Researcher: The target is human BTB/POZ domain-containing protein 19 (BTBD19): MEPLGLVVHGKAEPFSAALRSLVNNPRYSDVCFVVGQERQEVFAHRCLLACRCNFFQRLLGTEPGPGVPSPVVLSTVPTEAFLAVLEFLYTNSVKLYRHSVLEVLTAAVEYGLEELRELCLQFVVKVLDVDLVCEALQVAVTFGLGQLQERCVAFIEAHSQEALRTRGFLELSAAALLPLLRSDKLCVDEAELVRAARSWARVGAAVLERPVAEVAAPVVKELRLALLAPAELSALEEQNRQEPLIPVEQIVEAWKCHALRRGDEARGAPCRRRRGTLPREHHRFLDLSFK

The starting nanobody, numbered sequentially, is: EVQLVESGGGLVQAGGSLRLFCAASGFTVSDNYMAWLRQAPGKRREWVALIYSGGSTDYADSVKDRFTISRDNAKNTVSLQMNSLKPEDTAIYFCAKRGYYGSRFYGTYDHWGQGTQVTVSS

Folding the sequences together gives this model.
């Protein structure tokens, strides 16, 4: 004969509110984090972190010594994103904002918080716009988030002119830029795309303290120089002499396409137009080899 | 050299309005993400508003529908229109520029102004 029991439930909101009050609260705290580049102190509670997150279980598995606890340094996460993670761990809920969601997503991936990651992904897709899309693409490429990557590429293909002018575009890694430069669906002319690539490489060169040509080397073969008119190629040669971006051999192959009146895909100078390619007279011999 | 100079702070009665200005030099405001942050006495610096390089804006919940961030690209300035001010808006307000390659720190600012005091009396 088994005893009868009844599961009863208290109100969820007062319970959640009580736990929310402990986020970054030194009362009863037993760990202090030093977070981000601003090195802000954040107080937390080991039991809540360890039971909710395997990353923190392993990070905090070392017994604290007697006396004054040593702070745990987390230099790669901004304070706002870390506090959002804590709120989610404490209360199973968090409000997401467009300005910080990519950092919360990054933290969720790095801390192995699969549910928070999926919630952040849904939010990013919902608020995706021209100002966010390139940064979202970079995060997607960095962490292999294939669905987000596909959504970002499609968005940029539909809004190419605007997206290429954003600061987020200038901050893309070469790995994130390559899927864009390989796309036939970009609604931007090749002359403008060459200018965008130079702007991108200049920012990378200044930040990484490397020559522009070195920064550009992984991506420049994806520029379709055969689509440029002779006057545009001449202007590019002059710009390249002053600030090298593109290997001279690639420019020479584009001139060969003009001189021989044909394309040559085997030399990495693709002749295939993009959706935004503006017409030029010589395009007729690149497209019309069967007529 | 990058410089940010805030102005327009002062004492105002609750329910009043104030407009803050940030004059930028050494960079182009429209090529960057620009923000206003504030620090009340005894509290950490908190984000208030952001204007993206493409012109879209975001606001903290505490100021949404009361504050408006904008920029004047011809004058290379950023401003914050603050309406329906409350005593809890009392703080030093900072103008800030977001740095490049903050991929691990997308909310990280690399340059700040000196701040301007806003005091809202009840």
């Amino acid at each position: 004969m088994e005893p009868l029991g009844l599961v009863v439930h208290g109100k969820a909101e007062p319970f959640s509110a009580a736990l929310r009050s402990l986020v970054n609260n030194p009362r009863y705290s037993d760990v202090c984090f030093v977070v981000g580049q601003e090195r802000q102190e954040v107080f937390a509670h080991r039991c809540l972190l360890a039971c909710r997150c395997n990353f923190f279980q392993r990070l905090l598995g070392t017994e604290p010594g007697p006396g004054v606890p040593s702070p745990v340094v987390l230099s790669t996460v901004p304070t706002e994103a870390f506090l959002a993670v804590l709120e989610f761990l404490y209360t199973n809920s968090v409000k997401l904002y467009r300005h910080s969601v990519l950092e919360v997503l990054t933290a969720a991936v790095e801390y192995g918080l699969e549910e928070l990651r999926e919630l952040c992904l849904q939010f990013v897709v919902k608020v995706l716009d021209v100002d966010l899309v390139c940064e979202a693409l970079q995060v997607a490429v960095t962490f292999g988030l294939g669905q987000l990557q596909e959504r970002c590429v499609a968005f940029i293909e539909a809004h190419s002119q605007e997206a290429l002018r954003t600061r987020g575009f200038l901050e893309l890694s070469a790995a994130a830029l390559l899927p864009l430069l390989r796309s036939d669906k970009l609604c931007v002319d090749e002359a403008e795309l060459v200018r965008a690539a130079r702007s991108w490489a200049r920012v990378g060169a200044a930040v990484l303290e490397r020559p522009v040509a070195e920064v550009a080397a992984p991506v420049v073969k994806e520029l379709r120089l055969a689509l440029l008119a002779p006057a545009e190629l001449s202007a590019l040669e002059e710009q390249n002499r002053q600030e090298p971006l593109i290997p001279v051999e690639q420019i020479v192959e584009a001139w060969k396409c003009h001189a021989l009146r044909r394309g040559d895909e085997a030399r990495g100078a693709p002749c295939r137009r993009r959706r935004g390619t503006l017409p030029r007279e010589h395009h007729r011999f690149l497209d019309l080899s069967f007529k | 050299e990058v410089q940010l100079v805030e102005s327009g702070g002062g004492l105002v009665q609750a329910g009043g309005s104030l407009r803050l200005f940030c004059a930028a030099s050494g960079f182009t405001v429209s090529d960057n993400y620009m923000a206003w942050l504030r620090q009340a006495p005894g509290k950490r610096r908190e984000w208030v508003a952001l204007i993206y390089s493409g012109g879209s804006t975001d606001y903290a919940d505490s100021v949404k529908d009361r504050f408006t961030i904008s920029r004047d690209n011809a004058k290379n300035t950023v401003s914050l229109q603050m309406n329906s001010l409350k005593p809890e808006d009392t703080a030093i307000y900072f103008c800030a520029k977001r740095g490049y390659y903050g991929s691990r720190f997308y909310g990280t600012y690399d340059h700040w102004g000196q701040g301007t005091q806003v005091t809202v009396s009840s």

Modeller: All structures and binding outcomes here are predicted rather than measured.

Researcher: Binder R104, in CDR3, hydrogen-bonds to target T76 and forms a salt bridge with E110. Does R104S reduce binding?

Modeller: No, predicted binding holds. Serine makes no lasting contact, but binder Y101 gains hydrogen bonds to the target backbone at L170, E171 and L172, which may compensate. The starting design remains the parent sequence.

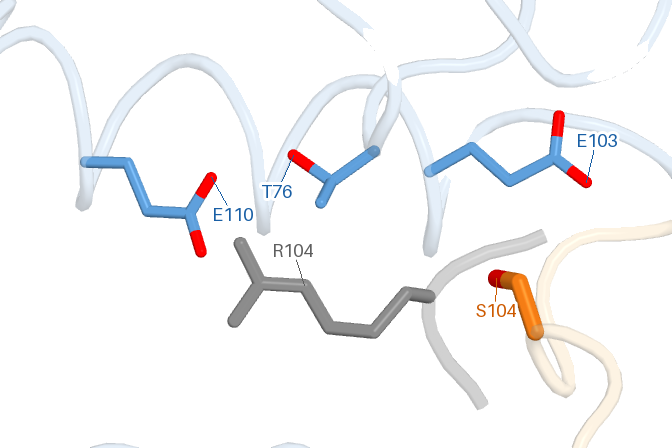
R104S beside target T76, E103 and E110, with the old side chain gray, the new one orange and target residues blue. Throughout, dashed lines are the polar contacts of just the one model drawn; the text counts only contacts that most of the models share.

Researcher: Binder S53, in CDR2, hydrogen-bonds to target R167's backbone, while G107, in CDR3, grazes target E103. Would a candidate with S53T and G107R outcompete the parent sequence?

Modeller: Plausibly not; they are predicted to be evenly matched, so neither edit stays. Threonine keeps the hydroxyl and the bond. Arginine pairs with target E103 and bonds to H99's backbone, so the contacts don't explain the lack of improvement.

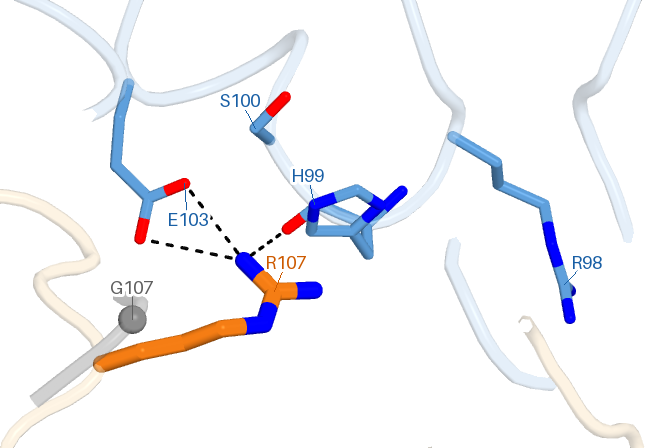
G107R near target H99 and E103.

Researcher: The backbone of binder G99, in CDR3, hydrogen-bonds to target R167. What does G99W do to binding?

Modeller: Nothing notable; modelled binding holds steady, and glycine stays. The pose shifts, tryptophan only brushes target Q37, and binder R98 trades its salt bridge with target E135 for a bond to H99's backbone. Gains and losses may cancel.

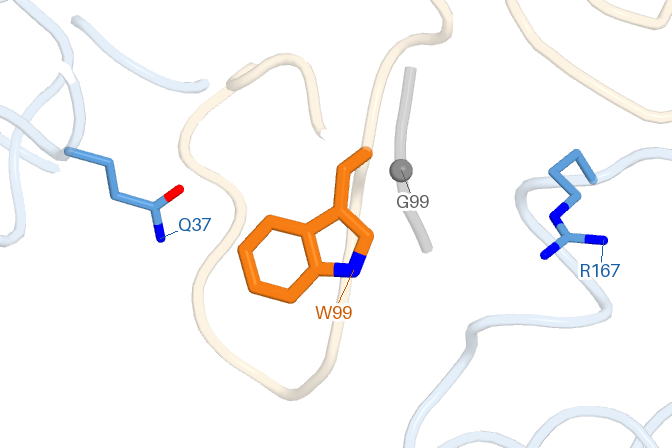
G99W with target Q37 and R167.

Researcher: In CDR3, binder F105 rests on target P78 and bonds through its backbone to E103, which binder G107 grazes. Is F105G with G107R a gain, a loss or neutral?

Modeller: A large predicted gain, making this candidate the parent sequence. In a shifted pose, binder R107 bridges target E103 and E135, and binder Y106 settles against target T76 and T106. G107R brought no gain alongside S53T, so the flexible glycine, itself hardly in contact, may help arginine reach both acids.

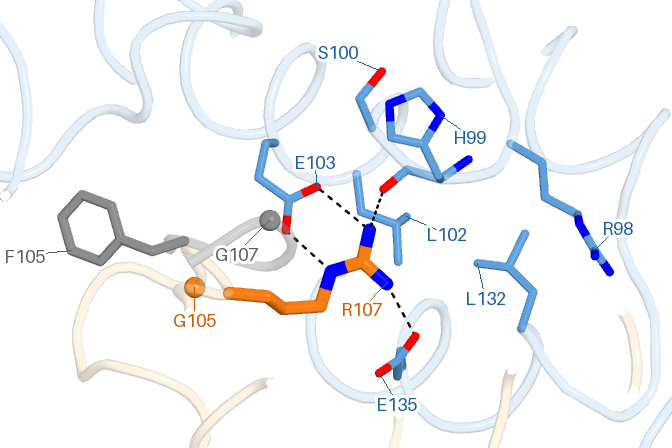
G107R and F105G near target H99, E103 and E135, with the old binder laid onto the new pose.

Researcher: Binder S56, in CDR2, bonds to target R98 and D131, and binder Y101 lies against target Q138 and E171. Binder R104 and R107 hold their salt bridges. Is binding gained or reduced with S56R, Y101N, R104H and R107Y?

Modeller: Neither; computed binding is about unchanged, and the parent sequence stands. Both arginines' bridges go, and asparagine makes little contact. New bridges from binder R56 to target D129 and D131, and from binder R98 to target E103, may offset that.

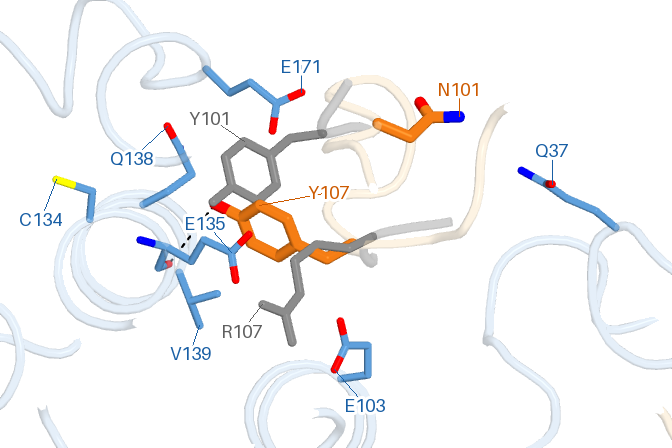
R107Y and Y101N with target Q37, E135, Q138 and E171.

Researcher: Binder S53 bonds to target R167's backbone, binder G54 to target D131, and binder R104 to target T76 and E110. True or false: S53Y, G54K and R104I together would cost some binding.

Modeller: True, predicted binding falls, so they are dropped. Tyrosine meets target R165 and T166, lysine lies along V130 and D131, and isoleucine touches T142. Binder S56 loses its backbone bond to target D131, suggesting that bulk disturbs CDR2, though no edit is isolated.

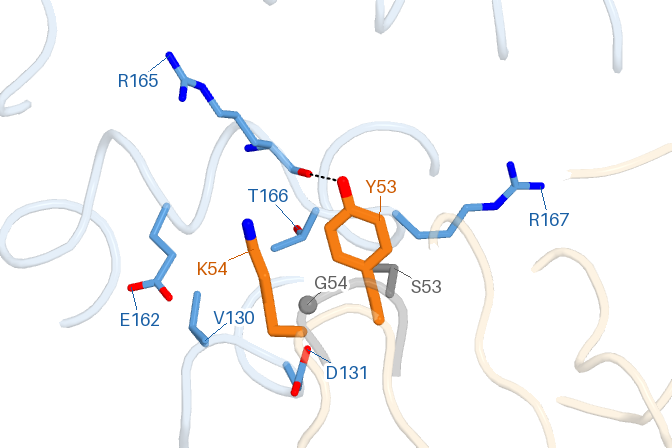
S53Y and G54K near target V130, D131, R165 and T166.

Researcher: Binder Y101 touches target Q138 and E171, binder R104 engages target T76 and E110, and the two residues between them lack steady contacts. Do Y101D, G102Y, S103P and R104S reduce binding?

Modeller: No, they increase predicted binding and all enter the parent sequence. The new tyrosine reaches target V207 and serine sits against T76, while aspartate and proline make little or no contact. Covering that nonpolar valine and stiffening the loop with proline may both help.

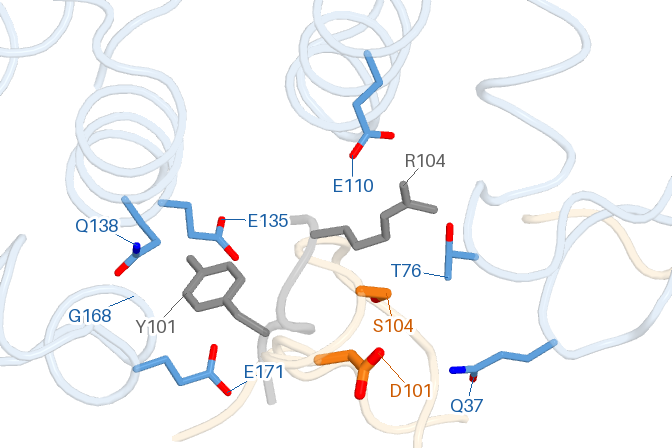
R104S and Y101D with target Q37, T76, E110 and E171.

Researcher: Binder A35, in CDR1, has no stable contact. Binder L50, in CDR2, skims target H99, and binder Y102 covers target V207. Would a candidate with A35S, L50F and Y102W outcompete the parent sequence?

Modeller: No, it is predicted to lose and is set aside. Phenylalanine presses on target H99, and tryptophan spreads over E171, V203 and V207, but binder D61 lets go of target Y97. That loss, or a polar serine at a usually inward-facing position, might outweigh the added packing.

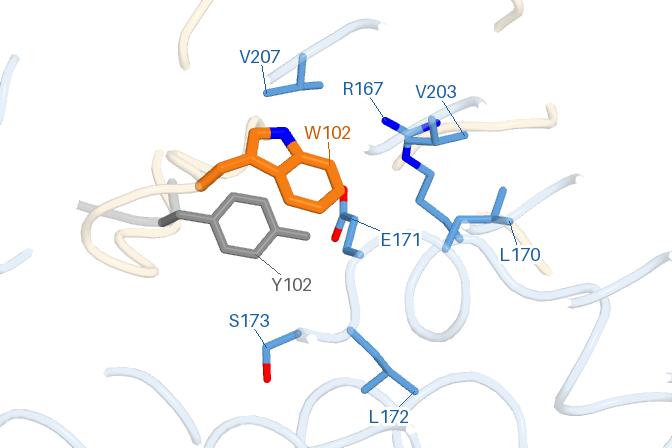
Y102W near target E171, V203 and V207.

Researcher: Binder N32, in CDR1, bonds to target R167. Framework A60 has no steady partner, and CDR3's T108 grazes target Q37. What do N32D, A60V and T108V, together with L50F and Y102W, do to binding?

Modeller: They slightly strengthen modelled binding, and all five join the parent sequence. Phenylalanine again meets target H99 and tryptophan covers E171 and V207, while the other three make only glancing contact. Both aromatic edits were also in the previous candidate, so the difference presumably lies in omitting A35S or adding those three.

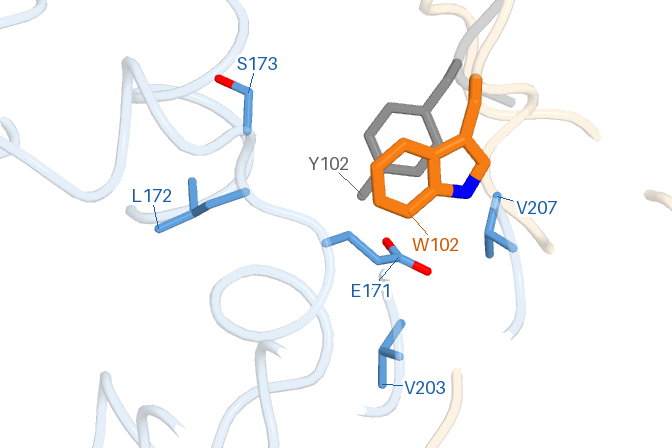
Y102W beside target E171, L172 and V207.

Researcher: Binder D32 just reaches target R167, and binder S104 rests on target T76. Is D32N with S104T a gain, a loss or neutral?

Modeller: Neutral in the predictions, so neither is kept. Asparagine stays at the fringe of target R167, and threonine touches T76 as serine does, probably because the two are so alike.

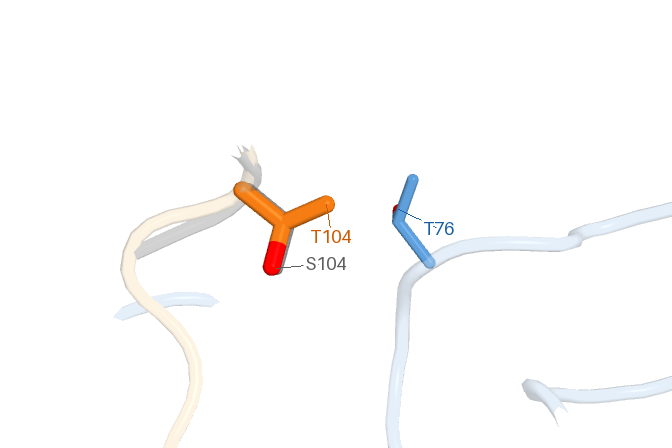
S104T beside target T76.

Researcher: Binder V108 skims target Q37 and P78, as binder D32 does target R167. Is binding gained or reduced with D32N and V108L?

Modeller: Neither; expected binding is level, and the parent sequence stays. The longer leucine makes fuller contact with target Q37 and P78, but that patch seems to offer little reward.

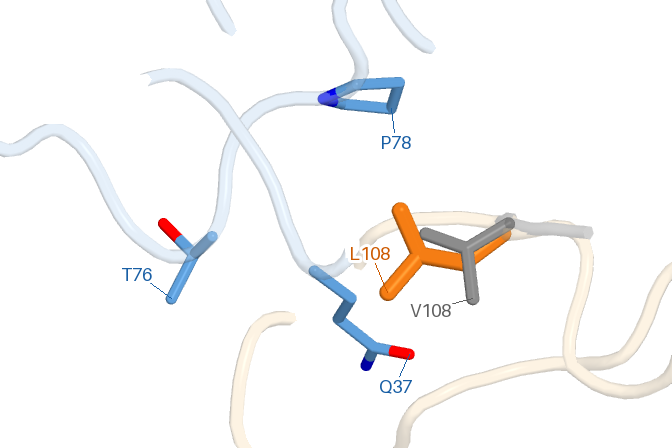
V108L near target Q37, T76 and P78.

Researcher: In CDR1, binder D31 and D32 lightly touch target R167, while framework V60 brushes target Y97. True or false: D31E, D32N and V60A would cost some binding.

Modeller: False; predicted binding is retained, though the edits aren't adopted. Both CDR1 contacts remain faint, and alanine has no steady partner, suggesting these side chains carry little load.

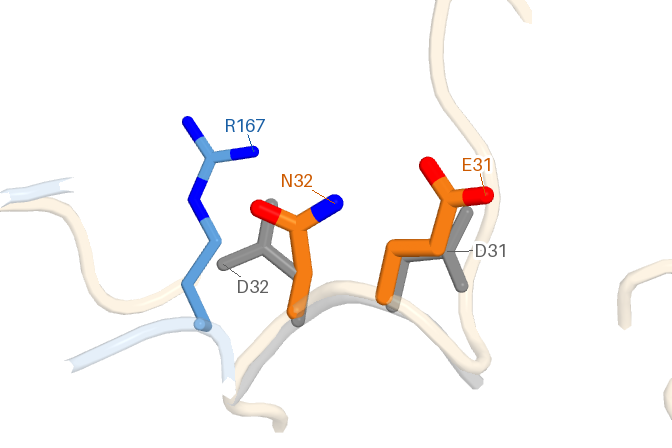
D31E and D32N beside target R167.

Researcher: Binder Y52, in CDR2, nestles against target R98, H99 and D131, and binder S53 bonds to target R167's backbone. The binder's own R98 engages target E135 and H99. Do Y52T, S53Y and R98S reduce binding?

Modeller: Yes, predicted binding drops sharply, and the candidate is discarded. No reliable pose emerges, so new contacts can't be read. Losing an aromatic ring and a salt bridge while crowding CDR2 is a plausible cause, but the edits can't be separated.

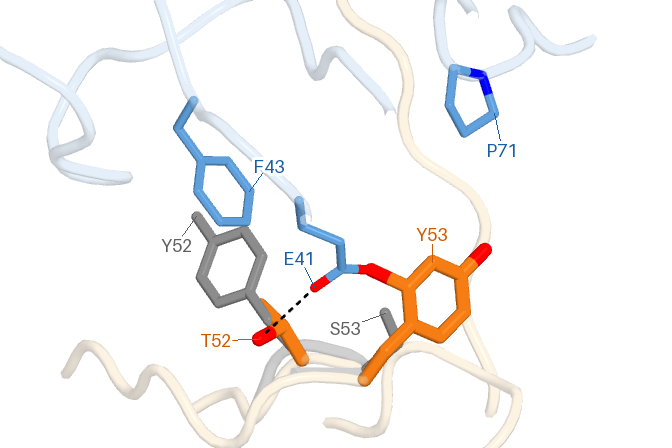
Y52T and S53Y with target E41, F43 and P71, the old binder laid onto the new pose.

Researcher: Binder G54 bonds through its backbone to target D131, while binder D32 and V60 graze target R167 and Y97, respectively. Would a candidate with D32N, G54E and V60A outcompete the parent sequence?

Modeller: No, it is predicted to lose narrowly. Glutamate puts a negative charge beside target D131, and binder S53 and S56 each lose a hydrogen bond. The other two edits were tolerated alongside D31E, so G54E is the likeliest cause. Lysine here also appeared in a losing candidate, so size may matter as well as charge.

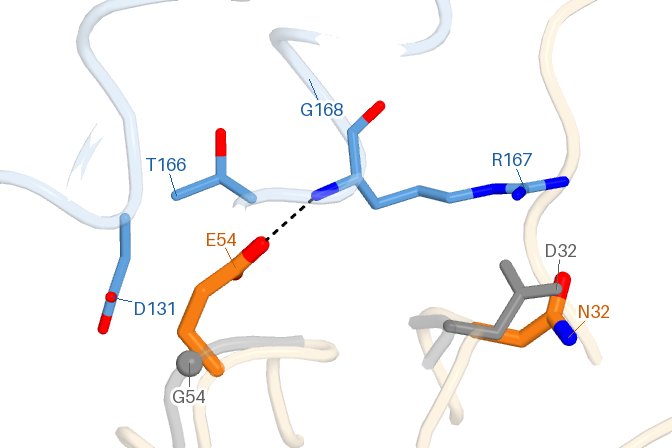
G54E and D32N near target D131, T166 and R167.

Researcher: Which design comes out best overall?

Modeller: The one carrying N32D, L50F, A60V, Y101D, G102W, S103P, R104S, F105G, G107R and T108V, predicted to bind far better than the start: EVQLVESGGGLVQAGGSLRLFCAASGFTVSDDYMAWLRQAPGKRREWVAFIYSGGSTDYVDSVKDRFTISRDNAKNTVSLQMNSLKPEDTAIYFCAKRGYDWPSGYRVYDHWGQGTQVTVSS

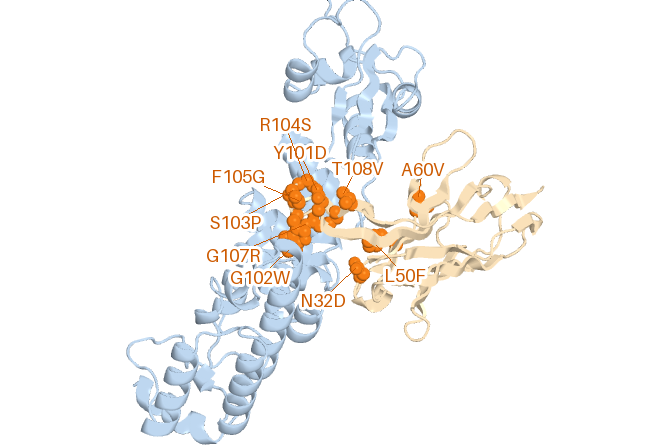
The final complex, with the target pale blue, the binder pale orange and side chains that differ from the start as orange spheres.

Researcher: What does this target want from a binder?

Modeller: The predictions favor positive charge facing target E103 and E135, supplied by binder R98 and R107, with glycine at 105, although tyrosine at 107 is tolerated amid other edits. They favor aromatics too: binder W102 on target E171 and V207, binder Y106 on target T76 and P78, and binder W47, F50 and Y52 around target H99. Binder acids D58 and D61 pair with target R98 and K95, respectively, while small residues at binder 53 and 54 preserve hydrogen bonds to target R167 and D131.

Binder positions 31, 32, 60, 104 and 108 look permissive. With the caveat that these edits came in groups, the predictions disfavor bulk at binder 53, long charged side chains at 54, possibly serine at 35, and above all replacing binder Y52 and R98 while enlarging 53.